A histidine, able both to hydrogen-bond and to pack with its flat ring, sits among hydrophobic side chains on one helix of the target, an ArsR/SmtB family transcription factor from Alphaproteobacteria.

Target sequence: MSIEDQYDALFKALGHRVRRRLLDLLRSGPQTTGHLCEAMHELDRCTVMQHLRVLERAGLVVVERRGRERWNHFDALPIHDLLYRAVAN

The binder is a nanobody, whose three variable loops are CDR1, CDR2 and CDR3.

Starting sequence: QVQLQESGGGLVQAGGSLRLSCAASGRTSGILATGWFRQAPGKEREFVATVASGGDSTVYADFVKGRFTLSRDNAKNMVYLQMNSLKPEDTAVYYCGALAIDDDGEYGPISIYWGQGTQVTVSS

Predicted complex (target, then binder):
């Protein structure tokens, strides 16, 4: 994946208000998919899961499985890279 | 819609310390990351350190080698760079930069905001 493709994926992932809300919920610690769905009550579970998959593919969410639960962790490293790359260009 | 104001620069002897401050104002709730960058005369602006909002994740440039520490006071919207063991090659203008969501775009444009810079001069 080229550097420009990586940029595009990250901008795309961060460019949706629902995904930014999900990251805000994860700022203070990991959350289960079920908890995130409850917090995002205006959206159905399938829609929330689709957004989580986009964040996971972009590297912004890392999933930890604890039994039958999916725990979503915010990984801010791609956001650091985005700021770094914006200066370098 | 974010304004950044640096302070704390000055003249210091090699081996000395300085603490830089970056005050953020305006739409600070949209800030995703804040960082310090520097530009020496005749050189390109280079990355020093960044901290991501909320998660307290920090990244340092390799040349820092433990000499600088980045910290944050969310209540005051302040980010600090504690610079220890300063060397003449650390002489530069230090800029605060922030990556922030521009809410005017609602579908989420992301912008970078810069402060005006603060001069750090390290004499031997």
């Amino acid at each position: 994946m080229s550097i420009e493709d990586q940029y595009d994926a990250l901008f795309k992932a961060l460019g949706h208000r629902v995904r930014r809300r999900l990251l805000d919920l994860l700022r203070s610690g990991p959350q289960t998919t079920g908890h995130l769905c409850e917090a995002m009550h205006e959206l159905d579970r399938c829609t929330v899961m689709q957004h989580l998959r986009v964040l996971e593919r972009a590297g912004l969410v890392v999933v930890e499985r604890r039994g039958r639960e999916r725990w979503n962790h915010f990984d801010a490293l791609p956001i650091h890279d985005l700021l770094y790359r914006a200066v370098a260009n | 819609q974010v304004q950044l104001q640096e302070s704390g620069g000055g003249l210091v002897q090699a081996g000395g310390s300085l603490r830089l401050s970056c005050a953020a104002s305006g739409r600070t709730s949209g800030i995703l990351a804040t960082g310090w960058f520097r530009q020496a005369p005749g050189k390109e602006r280079e990355f020093v350190a960044t901290v991501a909002s909320g998660g307290d994740s920090t990244v340092y440039a390799d040349f820092v080698k433990g000499r600088f520490t980045l910290s944050r006071d969310n209540a005051k919207n302040m980010v600090y760079l504690q610079m220890n063991s300063l060397k003449p090659e650390d002489t530069a203008v230090y800029y605060c930069g922030a990556l922030a969501i521009d809410d005017d775009g609602e579908y989420g444009p992301i912008s970078i905001y810069w402060g005006q810079g603060t001069q750090v001069t390290v004499s031997s």

Every structure and outcome described here is computed, and none has been measured. Residues are numbered sequentially along each chain, not by an antibody scheme. Each variant mutates the best nanobody so far, called the working design, and is compared with it. The starting design has no reliably predicted position on the target.

## Variant 1

What does S57T/G108D do, adding a methyl group in CDR2 and a negative charge in CDR3?

Result: The modelled interaction is about the same. Thr57 only grazes the target's His80, and Asp108 brushes its Gly15 and Arg20 without forming a salt bridge. Neither mutation is kept.

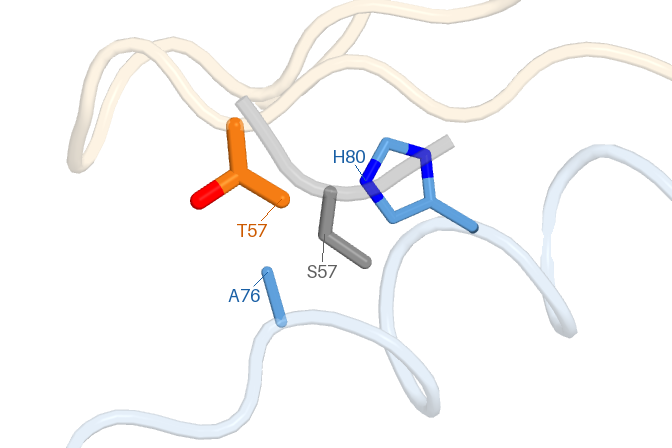
S57T near target Ala76 and His80, with the old side chain gray, the new one orange and target residues blue. In every panel, a dashed line is a polar contact in that particular model; only those that persist from model to model count as bonds in the text.

## Variant 2

Does I110V, which shortens a CDR3 side chain by one carbon, make a difference?

Result: The calculation has no real preference. The nanobody lacks a dependable placement with either residue, so there are no contacts to compare, and the starting sequence stays.

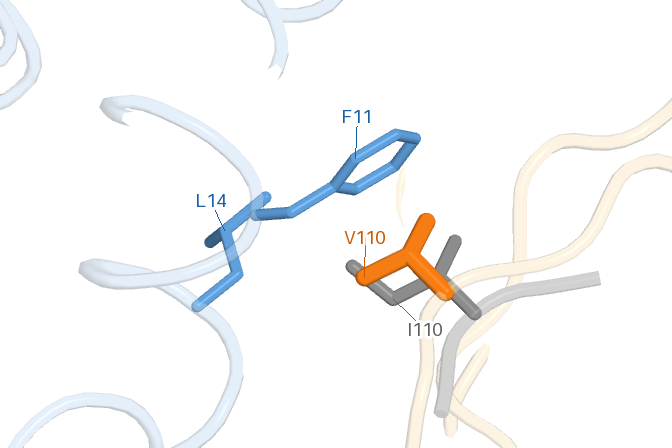
I110V beside target Phe11 and Leu14.

## Variant 3

How does a more polar CDR2, with S57D/V59T, fare?

Result: It is disfavored by the calculation and dropped. Neither it nor the working design docks convincingly, so contacts cannot explain the difference.

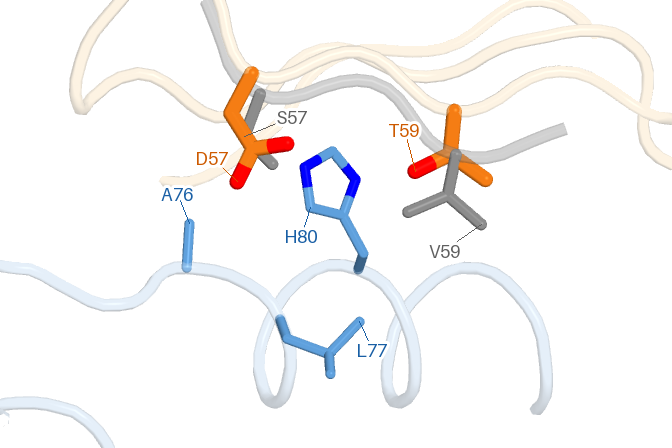
S57D/V59T with target Ala76, Leu77 and His80.

## Variant 4

What follows from T50S/Y107N, which puts smaller side chains in CDR2 and CDR3?

Result: The modelled interaction gets stronger, and this becomes the working design. The nanobody now takes a defined position, with Ser50 hydrogen-bonded to the target's His80 and Asn107 lightly touching its Phe11 and Gly15. Removing bulk may let the surfaces meet, but neither mutation is tested alone.

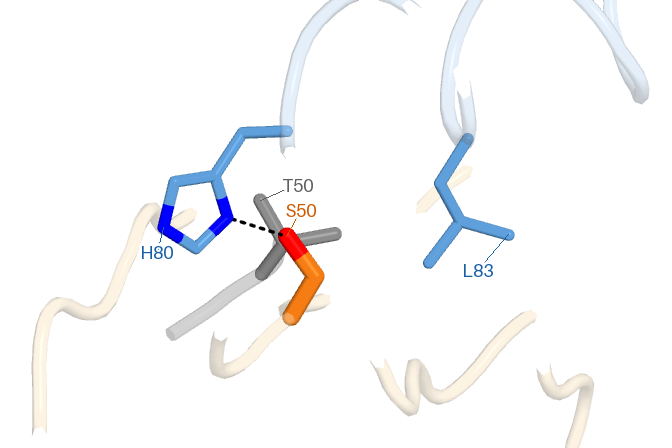
T50S near target His80 and Leu83.

## Variant 5

What if S50I replaces that serine with a branched hydrocarbon?

Result: By the model, the variant is far less likely to bind. Isoleucine cannot make the serine's hydrogen bond to target His80, and the nanobody loses its defined position. The missing hydroxyl, the added bulk or both could be responsible. Ser50 stays.

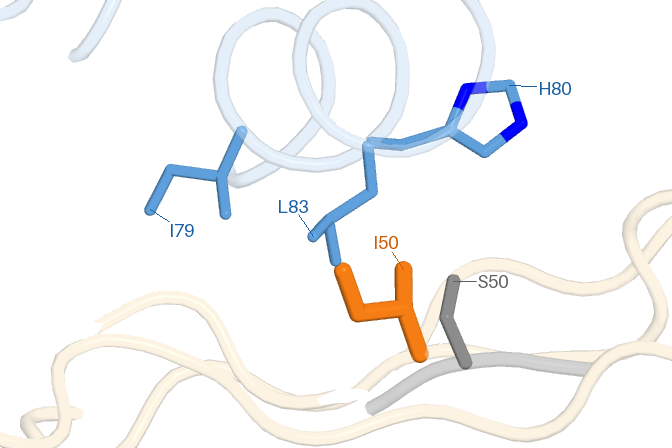
S50I with target Ile79, His80 and Leu83.

## Variant 6

How does CDR3 respond to L99Y/I112V, which enlarges one side chain and trims another?

Result: The calculation strongly disfavors the pair, which is discarded. In the working design, Leu99 rests against the target's Leu82 and Leu83, and Ile112 against its Leu83 and Ala86. The variant cannot be placed reliably. Disturbed hydrophobic packing is a plausible cause, from either mutation or both.

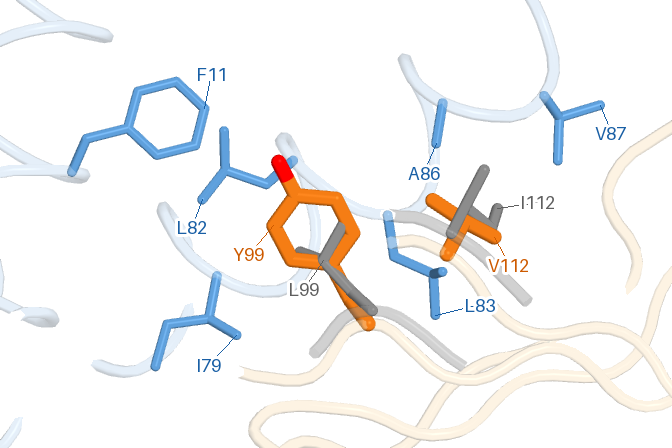
L99Y/I112V among target residues including Leu82, Leu83 and Ala86.

## Variant 7

What comes of L32Y/E106L, adding a ring in CDR1 and removing a charge in CDR3?

Result: The modelled interaction gets weaker, and neither mutation is kept. Leu32 packs against target Leu14, whereas Tyr32 meets target Leu23 and Ile79 instead. Glu106 skims the target's Gly15 and His16, while Leu106 finds no lasting partner. Either change could account for the decline.

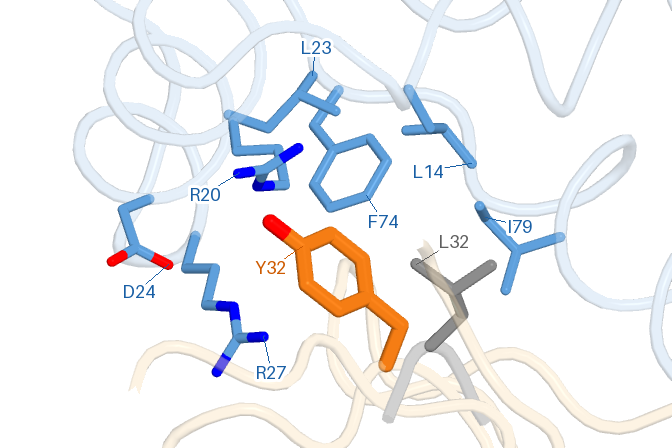
L32Y among target residues including Leu14, Leu23 and Ile79.

## Variant 8

What about A52L/E106D, with a larger hydrophobic residue in CDR2 and a shorter acid in CDR3?

Result: This variant is favored by the calculation and becomes the working design. Where Ala52 meets only His80 on the target, Leu52 reaches Phe74, Ala76, Ile79 and His80. Asp106 replaces the glutamate's faint contacts with packing and a salt bridge to target Arg17, plus a backbone hydrogen bond to target Arg20.

The nanobody also shifts. Its Asn107 now lies against target His16 and hydrogen-bonds to the backbone of Arg17, its Trp114 gains target Ala86, and its Ile112 leaves target Leu83. Covering a nonpolar patch and pairing opposite charges both make chemical sense, so the credit cannot be divided.

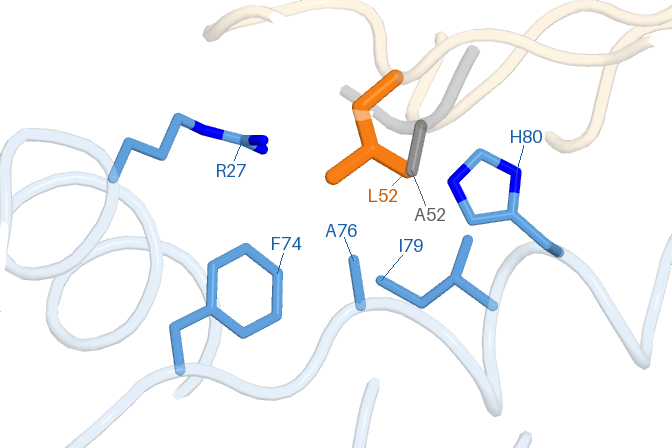
A52L with target Arg27, Phe74, Ala76, Ile79 and His80.

## Variant 9

Does trimming two CDR3 isoleucines, in I101V/I110V, matter?

Result: The model rates the variant more likely to bind, and both valines are carried forward. As the isoleucines do, Val101 packs against target Arg20, and Val110 against target Phe11 and Leu14. The binder's Asp106 loses its packing with target Arg17 but keeps the salt bridge. These contacts do not explain the gain.

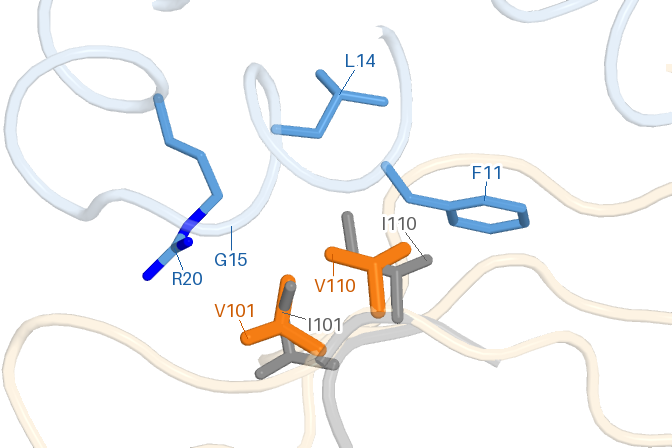
I101V/I110V with target Phe11, Leu14, Gly15 and Arg20.

## Variant 10

What happens when G55S/P109T adds hydroxyl groups to CDR2 and CDR3?

Result: Predicted binding holds about level, so the working design stands. Gly55 is in marginal contact with target Arg27, while Ser55 and both residues at position 109 have no consistent partner. A backbone hydrogen bond to target Arg27 passes from the binder's Gly54 to Ser53. Binder Asp103 and Asp104 gain backbone hydrogen bonds to target Arg20, and Asn107 stops packing against target His16.

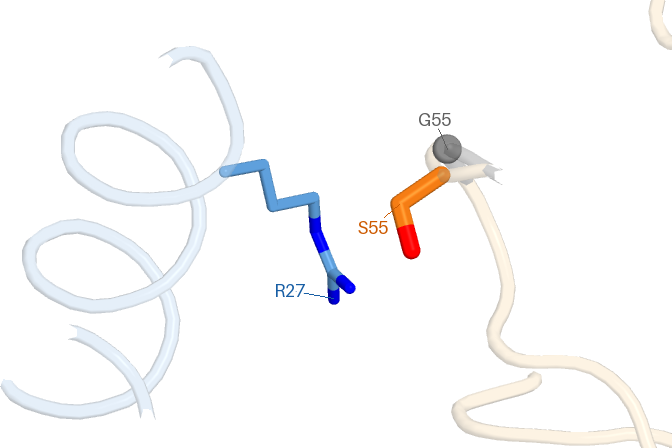
G55S near target Arg27.

## Variant 11

How does L32S/S50R fare, with a small polar residue in CDR1 and a long charged one in CDR2?

Result: The modelled interaction gets much weaker, and the variant is set aside. It gives up the leucine that meets target Leu14 and the serine that bonds to target His80, and no longer docks reliably. Arginine may be too large for its position, though L32S could contribute too.

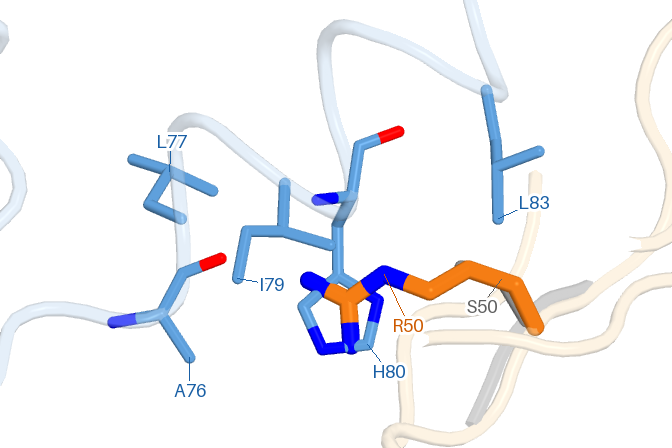
S50R, with the variant laid onto the earlier design's pose, near target Ala76, Leu77, Ile79, His80 and Leu83.

## Variant 12

What is the effect of G35V, which gives a CDR1 glycine position a side chain?

Result: The calculation strongly favors it, and it joins the working design. Gly35 hardly reaches target Leu83, but Val35 packs against it. In the nanobody's framework, Phe37 and Phe47 lose contact with that leucine, and Phe47 gains target Val87. The gain belongs to this one mutation, probably because valine fills a gap beside the helix's hydrophobic face.

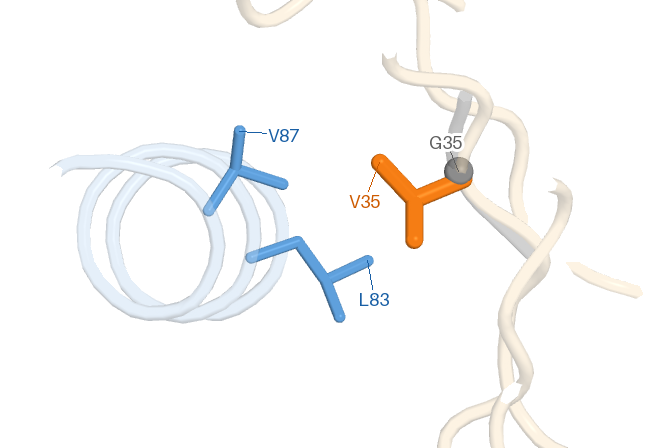
G35V beside target Leu83 and Val87.

## Variant 13

What does S50T/V101F do, restoring the CDR2 threonine and adding a ring in CDR3?

Result: Binding becomes far less likely, by the model, and both mutations are dropped. Thr50 keeps the hydrogen bond to target His80 and adds packing against it and Leu83, while Phe101 meets target Arg20 as valine does. The binder's Ile112 regains target Leu83, but its Ser57 loses a backbone hydrogen bond to His80. Crowding at either mutated position is possible, so extra contacts need not mean a better fit.

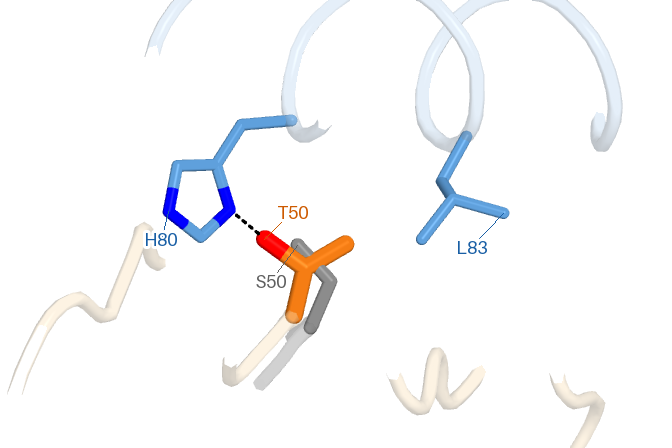
S50T near target His80 and Leu83.

## Variant 14

How do S53A in CDR2 and V110P in CDR3 work together?

Result: The calculation finds little difference, and neither is adopted. Position 53 has no stable target contact either way. Pro110 keeps the valine's packing against target Phe11 and Leu14, and the neighboring Pro109 now meets Phe11 too. Binder Asp56 gains a salt bridge to target Arg27, perhaps offsetting the loss of Gly54's backbone hydrogen bond there and of Asp106's salt bridge to target Arg17.

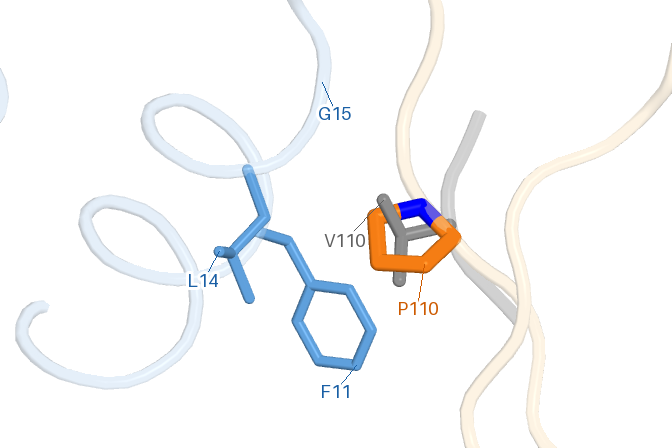
V110P with target Phe11, Leu14 and Gly15.

## Variant 15

What if the threonine comes with removal of a CDR3 acid, in S50T/D106G?

Result: The modelled interaction is essentially unchanged, so the working design stays. Gly106 loses the salt bridge to target Arg17 but keeps the backbone hydrogen bond to Arg20, suggesting that the charge is dispensable. Thr50 bonds to target His80 and packs against Leu83, and binder Ser57 again loses its backbone hydrogen bond. Since threonine is tolerated here, V101F is the likelier cause of the drop in variant 13, though it is never tested alone.

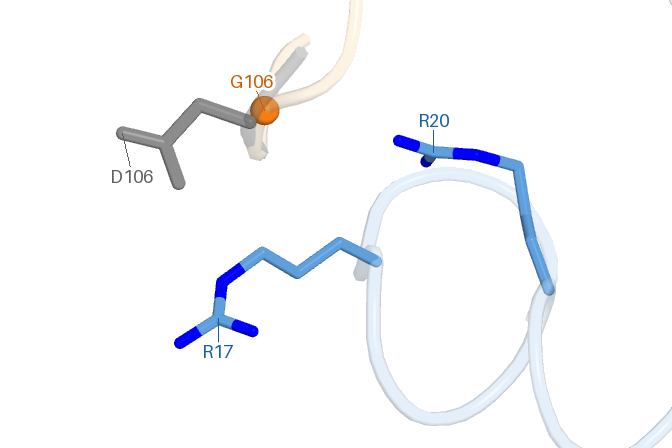
D106G near target Arg17 and Arg20.

## Variant 16

What do the larger CDR1 and CDR2 side chains of V35I/G55K bring?

Result: The variant is about as likely to bind, by the model, and is not carried forward. Ile35 keeps target Leu83 and adds Val87, which the binder's Phe47 loses. Lys55 lies against target Arg27, Phe74 and Ala76, where glycine only grazes the arginine. Placing two positive charges together may offset the extra packing.

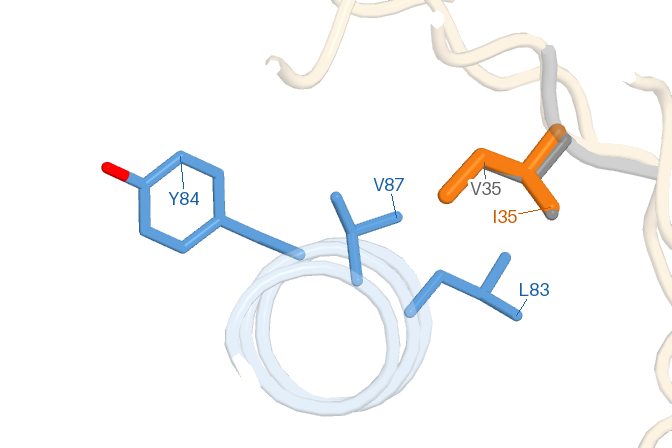
V35I with target Leu83, Tyr84 and Val87.

## Variant 17

How does the CDR3 pair L99Y/N107S compare?

Result: It is heavily disfavored by the calculation and discarded. Tyr99 adds target Leu83 to the leucine's contact with Leu82. Ser107 merely brushes target Gly15 and His16, giving up asparagine's packing against His16 and its hydrogen bond to the Arg17 backbone. Binder Asp106 also loses its backbone hydrogen bond to target Arg20. A loosened loop could explain the result, but so could the tyrosine, since both variants containing L99Y fare very poorly.

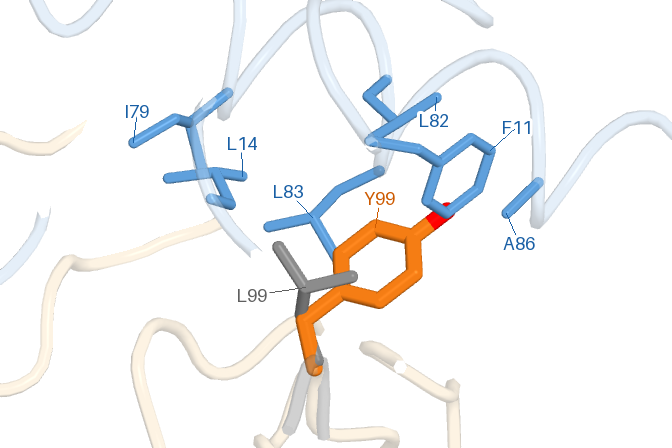
L99Y among target residues including Leu82, Leu83 and Ala86.

## Variant 18

What changes with S50N/D106T, which puts an amide in CDR2 and a neutral residue in CDR3?

Result: The modelled interaction weakens, and neither mutation is kept. Asn50 still hydrogen-bonds to target His80 and now packs against it and Leu83, but binder Ser57 loses its backbone hydrogen bond to the histidine. Thr106 trades the salt bridge to target Arg17 for packing and retains the backbone bond to Arg20. Variant 15 tolerates similar losses, so these alone do not explain the decline.

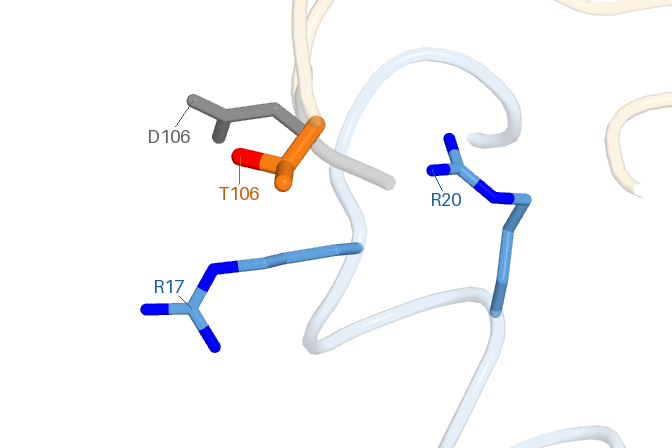
D106T beside target Arg17 and Arg20.

## Variant 19

What is the effect of two asparagines in CDR2, L52N/S57N?

Result: The model makes this variant much less likely to bind, and it is dropped. Leu52's packing against four target residues gives way to glancing contacts, plausibly because an amide suits this largely nonpolar patch poorly. Asn57 meets target Ala76 and keeps the backbone hydrogen bond to His80, but loses serine's second bond to it. Binder Gly54 and Asp106 also lose their backbone hydrogen bonds, although Asp104 gains a salt bridge to target Arg20.

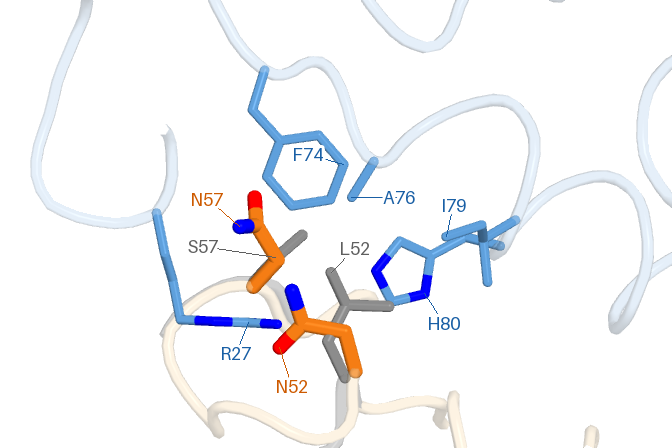
L52N/S57N with target Arg27, Phe74, Ala76, Ile79 and His80.

## The final design

The best design overall is variant 12, which carries G35V/T50S/A52L/I101V/E106D/Y107N/I110V. The calculation favors it far above the start and predicts its interface with confidence.

Final sequence: QVQLQESGGGLVQAGGSLRLSCAASGRTSGILATVWFRQAPGKEREFVASVLSGGDSTVYADFVKGRFTLSRDNAKNMVYLQMNSLKPEDTAVYYCGALAVDDDGDNGPVSIYWGQGTQVTVSS

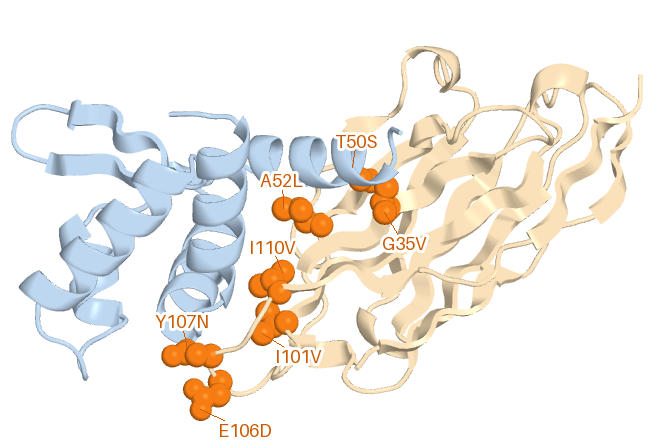
The final complex, with the target pale blue, the binder pale orange and side chains that differ from the start as orange spheres.

## What does this target want from a binder?

Around the target's His80, the predictions favor a small hydrogen-bonding residue at binder position 50 and a hydrophobic leucine at 52, with Ser57 adding hydrogen bonds. Along the same helix, they favor valine or isoleucine at binder position 35 against target Leu83, and G35V is the clearest single gain. Binder Leu99 covers target Leu82, while framework Phe37, Arg45 and Phe47 surround target Val87.

Near the target's N-terminus, the favored designs place modest nonpolar side chains at binder positions 32, 101 and 110, facing target Phe11, Leu14 and Arg20. Binder Asp106, Asn107 and Gly108 hydrogen-bond to target Arg20, Arg17 and Gly15, respectively, and these bonds appear to matter more than the charge at 106.

The predictions argue most directly against isoleucine at binder position 50. On evidence from paired mutations only, they also discourage arginine there, aromatic rings at 32, 99 or 101, asparagine at 52 and serine at 107.